The target is a DUF4440 domain-containing protein from Cytophagales.

Target sequence (residues carry no prefix): MPTTATSIRDEIRRANDTFEASFARGDSAAIARLYTDGGVVLPTGMEPIQGTAGIQAFWQGAMEMGIKQVKLKTREVEELEDTAIELGNYTLFAGNGQQIDQGKYMVVWKEQGGHWKLHQDIWNTNIPAAS

Starting antibody Fv (heavy chain H:, light chain L:, each numbered sequentially): VH: QVQLQQPGAELVKPGASVKLSCKASGYTSTWPWMNWVKQRPGQGLEWIGNVLLLSGYTNYNEKFKNKATLTVDTSSSTAYMQLSSLTSDDSAFYYCVRKDLLHSFYWGQGTLVTVSA VL: EIVMTQAAPSVPVTPGESVSISCRSSKSLLDGNGYASLNWFLQRPGQSPQLLIYRASDRASGVPDRFSGSGSETAFTLRTSRVEAEDVGVYYCMQNLQLPYTFGSGTKLELK

Backbone model:
């Protein structure tokens, strides 16, 4: 039986590759377009940020604070009809290539306009907090 | 609720070093940066550098790279700035300033460093 | 490095007057999204600076609506529509587009 469809894991990898490349070139607009129109990011210490303009401003702020490269590694993907749940690890780097954060994320993916896009995006660091 | 505690004053002799502290409390945040700013009495503001409280990663204004050393003790949420080889030009207020993502700027009360023989 | 210029070192005012304070940058402060990375701080006598305006025009939380900011790219203005006694102090513009962050030299608002 011939396989003619791209797997959800392959689409997620391609979207994450685009996320990484866009971040490396400072293109927060391109990053925001990877989210659904009603997409949400859920960062530590902030209220949820919803929508393209807010998400763009958030990632732009991260770039301006000195985060210049992101690496995303998918660990698991569970597909549930029109929804997929990705668990993964992230690493953040400064402009000189030095690692400055490492953690894990969960992304709820939705199909929009024939493309899988980030719908809900939450992460937290593996670096122990001060106590 | 964000609080930045700095000692009020330090009196030091020329040629010595001083280590200024800034203790942060009252919040958690994604990628918390602590900035340090110099203000000579009656004069303007100069950015010295910053440190990421999470990992200790630093950026320096080139003007201060050989004067200031920024560190962090993550267990106590305390940022430090060591000033070396002090001269009268180093007499100033030194502020810590918390910058979170987007638009948060929270200033400590400042530490007045006086370099006097 | 981006040079920030506040040409007026002081502005005398009478309470109730409207006043404008100018700031210029040596390079465009527009980020990749078209927002200006320009902040205004007020330092009252004996106090640390307080954020008034970010993104050139957005008021910080708790800042009275008599304060407003305008401008784009390289030329910026802070305005207060009715000066009160608590508005006395030194106003600094600052860019946070790129490191090193840089401040203007300050403009002192003085009661006449």
């Amino acid at each position: 039986m011939p396989t003619t469809a791209t797997s959800i894991r392959d689409e997620i990898r391609r979207a994450n590759d685009t996320f990484e490349a866009s971040f490396a070139r400072g293109d927060s607009a391109a990053i925001a377009r990877l989210y659904t129109d009603g997409g949400v990011v859920l960062p530590t210490g902030m209220e949820p940020i919803q929508g393209t303009a807010g998400i763009q401003a958030f990632w732009q702020g991260a770039m301006e604070m000195g985060i210049k490269q992101v690496k995303l590694k998918t660990r698991e993907v569970e597909e549930l009809e029109d929804t997929a749940i990705e668990l993964g690890n992230y690493t953040l780097f400064a402009g000189n290539g030095q690692q400055i954060d490492q953690g894990k994320y969960m992304v709820v993916w939705k199909e929009q306009g024939g493309h899988w896009k980030l719908h809900q995006d939450i992460w937290n660091t593996n670096i122990p907090a001060a106590s | 609720q964000v609080q930045l505690q700095q000692p009020g004053a330090e009196l030091v002799k020329p040629g010595a070093s001083v280590k200024l502290s800034c203790k942060a409390s009252g919040y958690t945040s994604t990628w918390p940066w602590m900035n340090w700013v110099k203000q000579r009495p009656g004069q303007g503001l100069e950015w010295i550098g910053n440190v990421l409280l999470l990992s200790g990663y630093t950026n320096y204004n080139e003007k201060f790279k050989n004067k200031a050393t920024l560190t962090v003790d993550t267990s106590s949420s305390t940022a430090y700035m060591q000033l070396s080889s002090l001269t009268s030009d180093d007499s100033a207020f030194y502020y810590c300033v918390r910058k979170d993502l987007l638009h948060s700027f929270y200033w400590g009360q400042g530490t007045l460093v006086t370099v006097s023989a | 490095e981006i040079v920030m210029t506040q040409a007026a070192p002081s502005v005398p005012v009478t309470p109730g007057e409207s006043v404008s304070i100018s700031c210029r940058s040596s390079k465009s402060l527009l980020d990749g999204n078209g927002y200006a990375s320009l902040n205004w701080f007020l330092q009252r006598p004996g106090q640390s600076p307080q954020l008034l305006i970010y993104r050139a025009s957005d008021r910080a939380s708790g800042v009275p609506d008599r304060f407003s900011g305008s401008g784009s790219e390289t030329a910026f203005t802070l305005r207060t529509s009715r000066v009160e006694a608590e508005d006395v102090g030194v106003y600094y513009c600052m860019q946070n587009l790129q490191l090193p962050y840089t401040f203007g030299s300050g403009t002192k608002l003085e009661l006449k």

All structures and outcomes here are computed predictions, and none has been checked by measurement.

## Trial 1: H:Ser29Tyr

H:Ser29, in CDR-H1, only grazes the target's Thr44 and Gly45. Does H:Ser29Tyr make this antibody a better binder?

Prediction: No, it is about the same. The tyrosine reaches Met46 and small contacts appear elsewhere, but H:Leu102 loses its own hold on Met46, so the changes may cancel. The starting design remains the incumbent, the best so far and the base for the next trial.

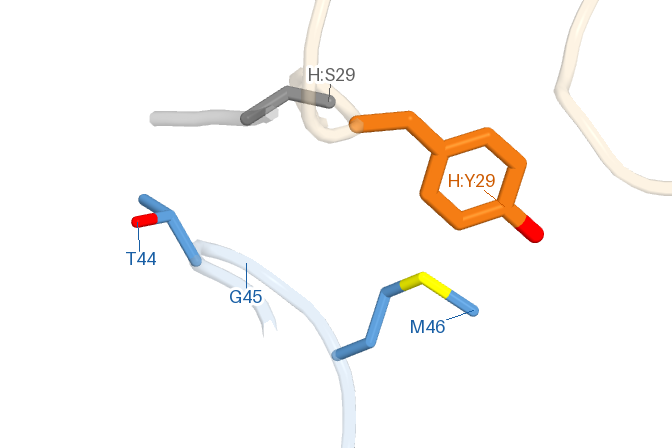
H:Ser29Tyr, with the old side chain in gray, the new one in orange, and target residues Thr44, Gly45 and Met46 in blue. In every panel, a dashed line is a polar contact in that particular model; some don't hold up in repeat predictions, and the text doesn't count them.

## Trial 2: H:Leu101Tyr and L:Arg55Leu

H:Leu101, in CDR-H3, nestles among Met46, Phe58, Gly61, Ala62 and Met65, while L:Arg55 in CDR-L2 brushes Ala57. Are H:Leu101Tyr and L:Arg55Leu a good idea or a bad idea for binding?

Prediction: Bad idea; modelled binding drops. No reliable bound structure emerges. Tyrosine may be too bulky for this hydrophobic patch, though the light-chain mutation could contribute.

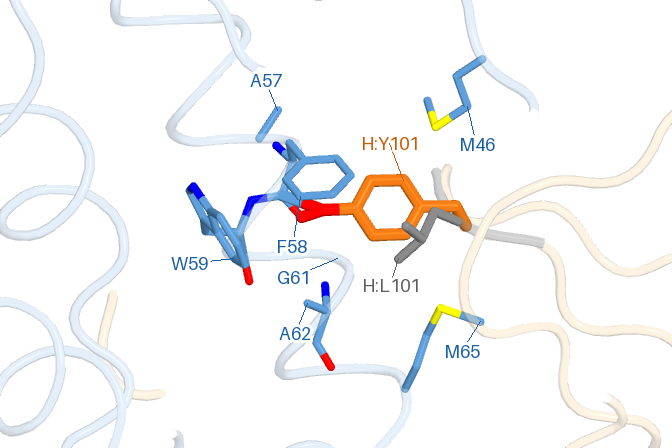
H:Leu101Tyr, with target Met46, Phe58, Gly61 and Met65.

## Trial 3: H:Thr30Tyr, H:Trp31Ser and L:Gly32Leu

H:Thr30 hydrogen-bonds to the backbone of Thr44. H:Trp31 lies against Phe58, Trp59, Ala62, Ile67 and Leu92 and hydrogen-bonds to Asp101, while L:Gly32 has no consistent contact. How do H:Thr30Tyr, H:Trp31Ser and L:Gly32Leu affect binding strength?

Prediction: Computed binding strength falls sharply. The antibody can no longer be placed with confidence. Serine probably leaves a hydrophobic pocket empty, but this trial cannot separate the mutations.

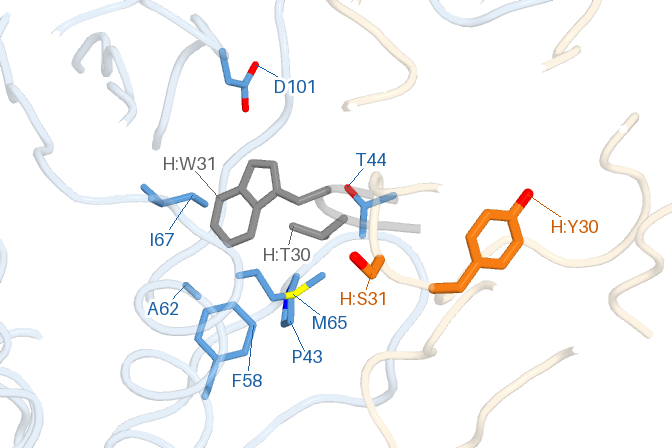
H:Trp31Ser and H:Thr30Tyr laid onto the earlier pose, with target Thr44, Phe58, Ile67 and Asp101.

## Trial 4: L:Asn33Leu and L:Arg55Trp

L:Asn33, in CDR-L1, hydrogen-bonds to the target's Ser28, and L:Arg55 just reaches Ala57. Do L:Asn33Leu and L:Arg55Trp make a better binder?

Prediction: No, a far worse one, with no dependable binding mode. Leucine cannot supply asparagine's side-chain hydrogen bond, and tryptophan may crowd the edge of the site. Either could be responsible.

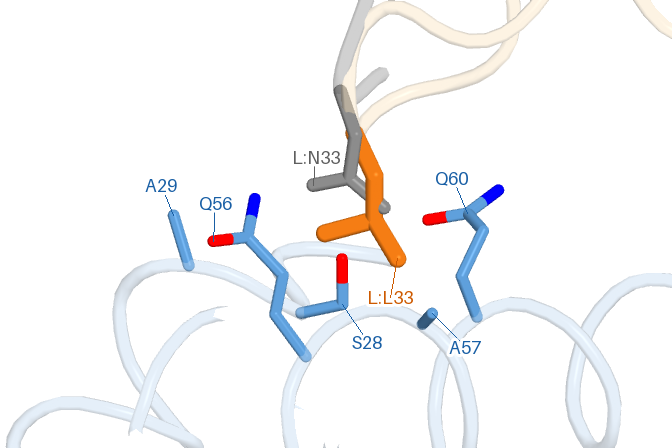
L:Asn33Leu laid onto the earlier pose, with target Ser28, Gln56 and Gln60.

## Trial 5: H:Trp31Val and H:Leu101Ser

H:Trp31 and H:Leu101 both cover the target helix around Phe58 and Ala62. Are H:Trp31Val and H:Leu101Ser a good or bad idea?

Prediction: Bad idea; expected binding drops steeply, and the complex becomes uncertain. Shrinking both side chains, and making one polar, likely removes much of the central hydrophobic packing.

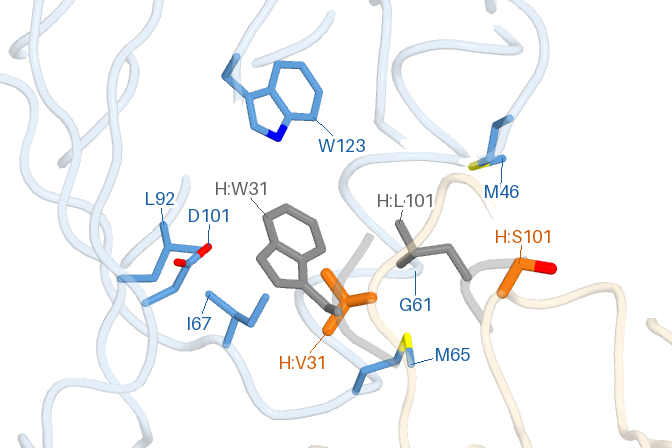
H:Trp31Val and H:Leu101Ser laid onto the earlier pose, with target Met46, Met65, Ile67 and Leu92.

## Trial 6: H:Leu101Pro

H:Leu101 sits between Met46 and the helix running from Phe58 to Met65. What does H:Leu101Pro alone do to binding strength?

Prediction: Modelled binding strength increases. Proline keeps Phe58, Gly61 and Met65, and neighboring H:Leu102 now meets Phe58. The compact ring may stiffen CDR-H3 in a shape that suits the helix. This design becomes the incumbent.

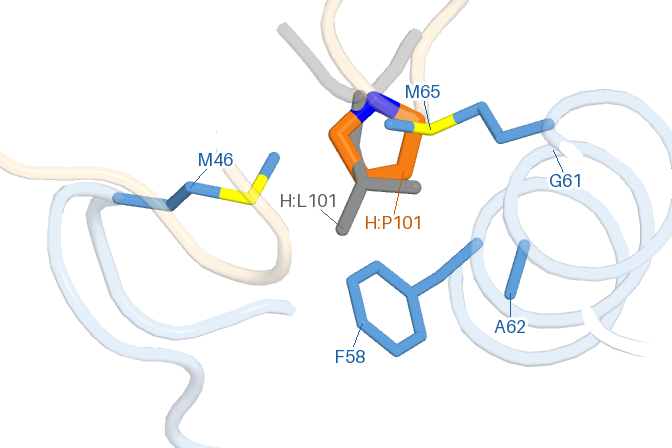
H:Leu101Pro, with target Met46, Phe58, Gly61 and Met65.

## Trial 7: H:Asp100Phe

H:Asp100, in CDR-H3, makes only glancing contact with Met65. Does H:Asp100Phe improve the binder?

Prediction: No, it is expected to be far worse, and no convincing complex forms. Target contacts do not explain this; the aspartate may support the loop's shape.

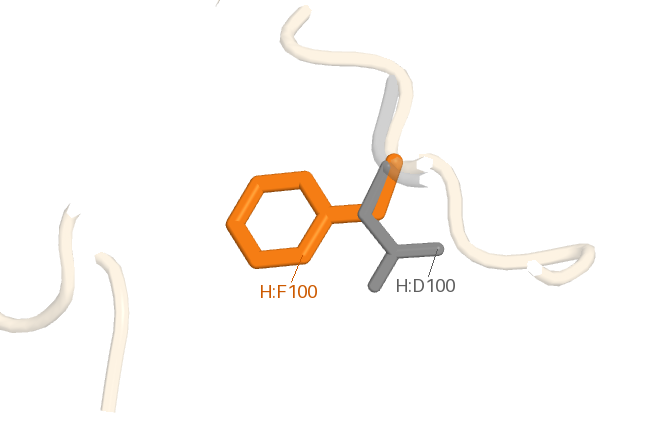
H:Asp100Phe, with no target residue close enough to draw.

## Trial 8: L:Tyr35Lys and L:Arg55Leu

L:Tyr35, in CDR-L1, hydrogen-bonds to Gln56 and rests on Gln60, while L:Arg55 skims Ala57 and Gln60. L:Tyr35Lys with L:Arg55Leu: good idea or bad?

Prediction: Neither, really. Computed binding holds roughly steady. Neither new residue keeps a stable target contact, and some nearby contacts fade, which suggests that the old interactions contribute little. The incumbent stays.

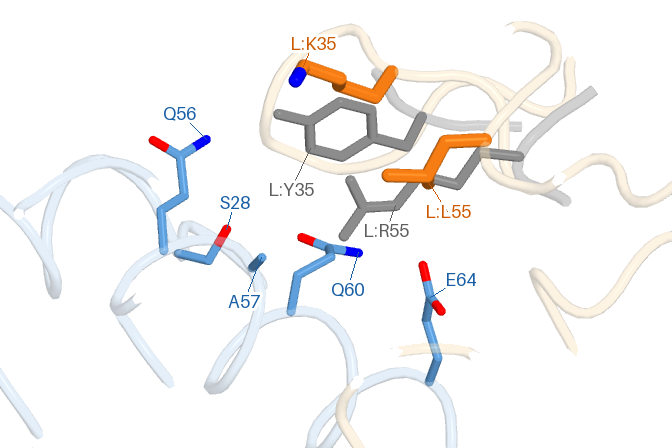
L:Tyr35Lys and L:Arg55Leu, with target Gln56, Ala57 and Gln60.

## Trial 9: H:Thr30Asn and H:Trp31Leu

H:Thr30 holds the Thr44 backbone. H:Trp31 bonds to Asp101 and fills its pocket, here also touching Trp123. What is the impact of H:Thr30Asn and H:Trp31Leu?

Prediction: Expected binding strength decreases greatly, leaving no trustworthy pose. Leucine is hydrophobic but may be a poor substitute for a broad aromatic ring. The asparagine's share is unknown.

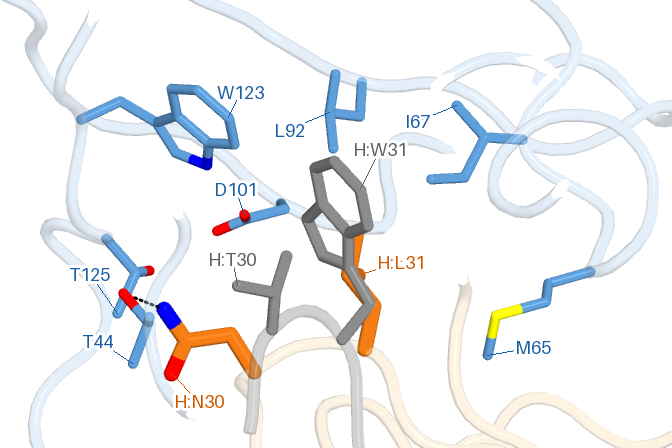
H:Trp31Leu and H:Thr30Asn, with target Thr44, Ile67, Leu92 and Trp123.

## Trial 10: H:Thr30Asp

H:Thr30 grips Thr44 partly through a backbone-to-backbone hydrogen bond. Does H:Thr30Asp make a better binder?

Prediction: No, there is little difference. Aspartate loses that backbone pairing but lies against Thr44 and Trp123 and hydrogen-bonds to both, apparently an even trade. The mutation is not kept.

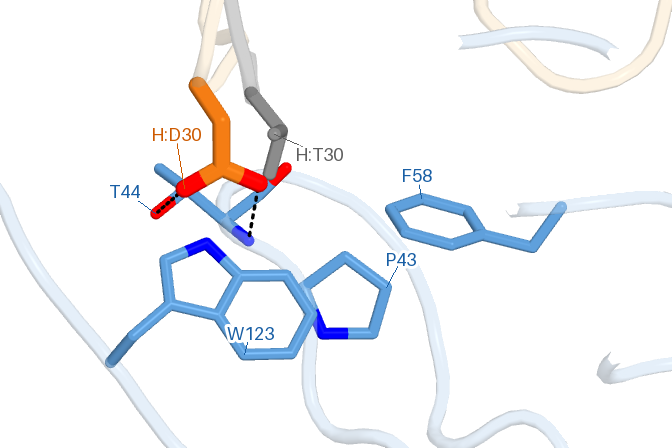
H:Thr30Asp, with target Pro43, Thr44, Phe58 and Trp123.

## Trial 11: H:Thr30Tyr

The incumbent still has H:Thr30 bonded to the Thr44 loop. Is H:Thr30Tyr by itself a good idea or a bad one?

Prediction: A bad one; modelled binding plunges, with no clear docking position. Since aspartate is tolerated, the ring's size is the likely problem. This mutation alone could account for trial 3.

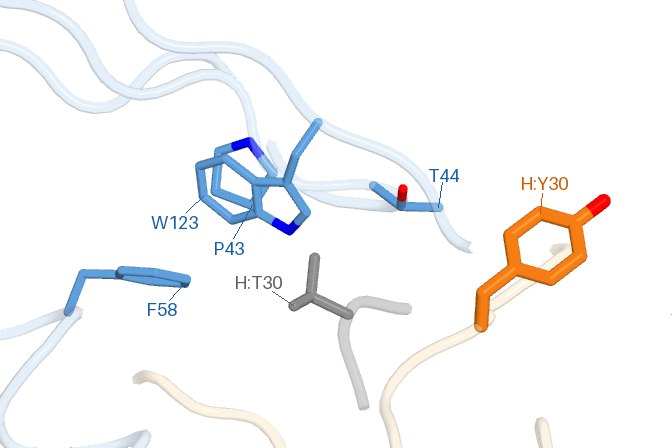
H:Thr30Tyr laid onto the earlier pose, with target Pro43, Thr44, Phe58 and Trp123.

## Trial 12: L:Arg55Tyr and L:Tyr101Glu

L:Arg55 lightly touches Ala57 and Gln60, and L:Tyr101 in CDR-L3 grazes Glu64 and Met65. How do L:Arg55Tyr and L:Tyr101Glu change binding strength?

Prediction: Computed binding strength increases. L:Tyr55 leans on Glu64 and hydrogen-bonds to it, while L:Glu101 has no lasting contact. Framework residue H:Ser75 also gains a backbone hydrogen bond with Ser131. The hold on Glu64 is a plausible cause, though neither mutation is tested alone. Both join the incumbent.

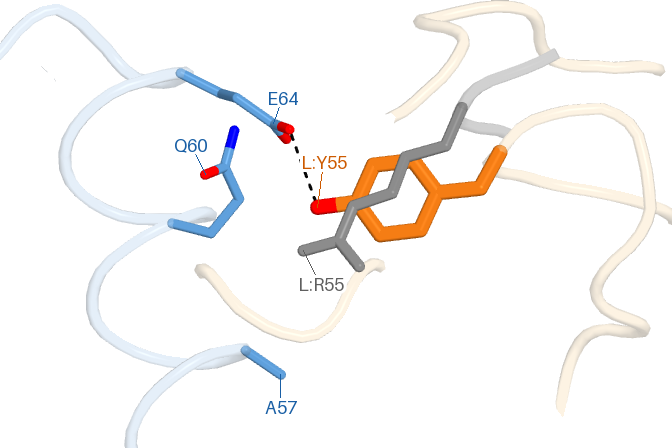
L:Arg55Tyr, with target Ala57, Gln60 and Glu64.

## Trial 13: H:Pro101Val and L:Asp31Arg

H:Pro101 now contacts Met46, Phe58, Gly61 and Met65. L:Asp31, in CDR-L1, hydrogen-bonds to Gln60 but sits near Glu64, another negative charge. Are H:Pro101Val and L:Asp31Arg a good idea or a bad idea?

Prediction: Good idea; expected affinity rises. Valine keeps proline's partners, and arginine forms a salt bridge with Glu64. Turning repulsion into attraction probably outweighs the arginine's closeness to Lys68 and the loss of the Ser131 bond, although valine may help too. Both mutations carry forward.

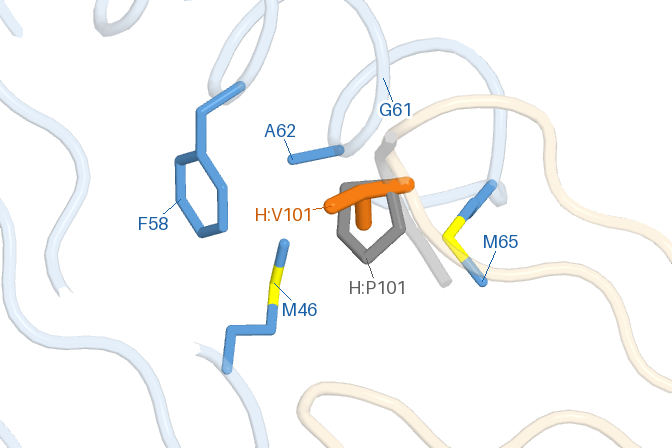
H:Pro101Val, with target Met46, Phe58, Gly61 and Met65.

## Trial 14: H:Thr30Arg

H:Thr30 retains its hydrogen bonds to the Thr44 backbone. Does H:Thr30Arg make this a better binder?

Prediction: No, a much worse one. Arginine stretches along Thr44 and Thr125 to bond with the Ile127 backbone, but the Thr44 hydrogen bonds vanish, as do light-chain contacts with the target's Gly26, Gln56 and Gln60. The long side chain may shift the whole antibody.

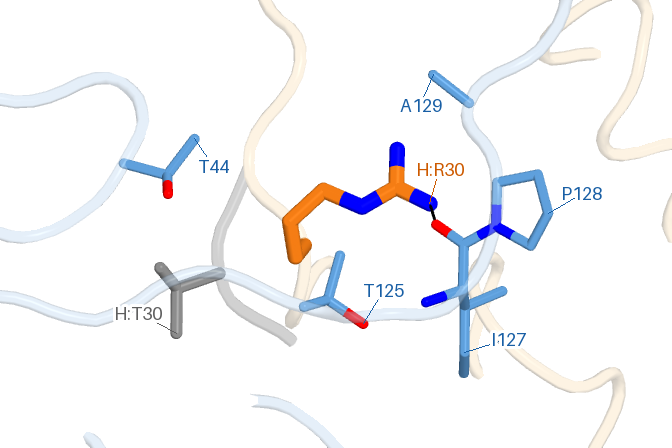
H:Thr30Arg, with the old binder laid onto the new pose beside target Thr44, Thr125 and Ile127.

## Trial 15: H:Thr30Arg, H:Trp33Phe and L:Arg31Asp

H:Thr30 bonds to Thr44, H:Trp33 covers Met65 and hydrogen-bonds to its backbone, and L:Arg31 pairs with Glu64. What do H:Thr30Arg, H:Trp33Phe and L:Arg31Asp do to binding strength?

Prediction: Modelled binding strength decreases sharply, and the pose is unresolved. Phenylalanine lacks tryptophan's hydrogen-bond donor, and aspartate cannot keep the salt bridge. Their cost is unclear, however, because H:Thr30Arg is already very damaging alone.

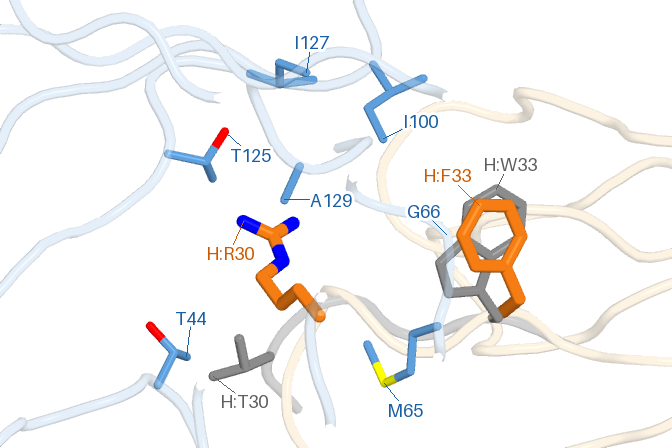
H:Thr30Arg and H:Trp33Phe, with target Thr44, Met65 and Thr125.

## Trial 16: H:Trp31Phe, H:Leu52Phe and H:Leu102Phe

H:Trp31 sits against Phe58, Ala62, Ile67 and Leu92. H:Leu52, in CDR-H2, touches Ile100, and H:Leu102 meets Met46 and Ala57. H:Trp31Phe, H:Leu52Phe and H:Leu102Phe: good idea or bad?

Prediction: Good idea; computed affinity rises. H:Phe31 keeps the pocket and adds Met65, H:Phe52 stays on Ile100, and H:Phe102 extends its reach to Ile49 and Phe58. Fuller hydrophobic packing seems to outweigh some lost light-chain hydrogen bonds, though no single mutation can claim the gain. All three are kept.

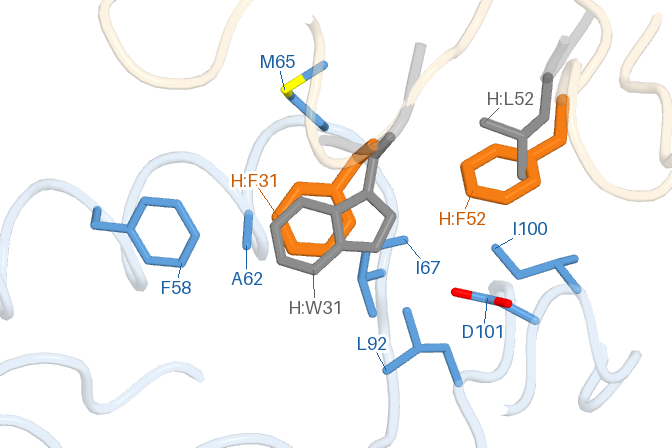
H:Trp31Phe and H:Leu52Phe, with target Phe58, Met65, Leu92 and Ile100.

## What this target wants

The design from trial 16 is the best overall and is predicted to bind far better than the start. It carries H:Trp31Phe, H:Leu52Phe, H:Leu101Val, H:Leu102Phe, L:Asp31Arg, L:Arg55Tyr and L:Tyr101Glu.

Final sequence: VH: QVQLQQPGAELVKPGASVKLSCKASGYTSTFPWMNWVKQRPGQGLEWIGNVFLLSGYTNYNEKFKNKATLTVDTSSSTAYMQLSSLTSDDSAFYYCVRKDVFHSFYWGQGTLVTVSA VL: EIVMTQAAPSVPVTPGESVSISCRSSKSLLRGNGYASLNWFLQRPGQSPQLLIYYASDRASGVPDRFSGSGSETAFTLRTSRVEAEDVGVYYCMQNLQLPETFGSGTKLELK

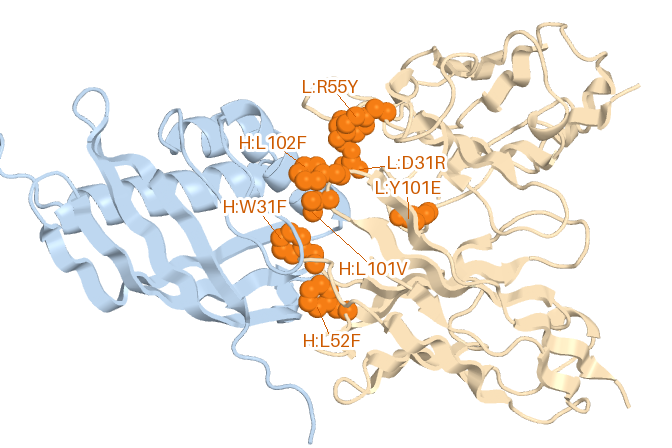
The final complex, with the target in pale blue, the binder in pale orange, and side chains that differ from the start as orange spheres.

The predictions favor a hydrophobic heavy-chain center over the target's Phe58 to Met65 helix. That means an aromatic ring at H:31, a compact nonpolar residue such as valine or proline at H:101, and a large hydrophobic one at H:102. H:Trp33 on Met65, and H:Phe52 and H:Tyr57 around Ile100, extend this surface.

Around that center, they favor a small hydrogen-bonding residue at H:30, threonine or aspartate, to hold Thr44. They also favor light-chain partners for Glu64, with arginine at L:31 and tyrosine at L:55.

They argue against bulky residues at H:30 and against phenylalanine in place of H:Asp100, however little that aspartate touches the target. Nonaromatic residues at H:31, tyrosine or serine at H:101, and L:Leu33 paired with L:Trp55 also look worth avoiding, though that evidence comes only from combined mutations.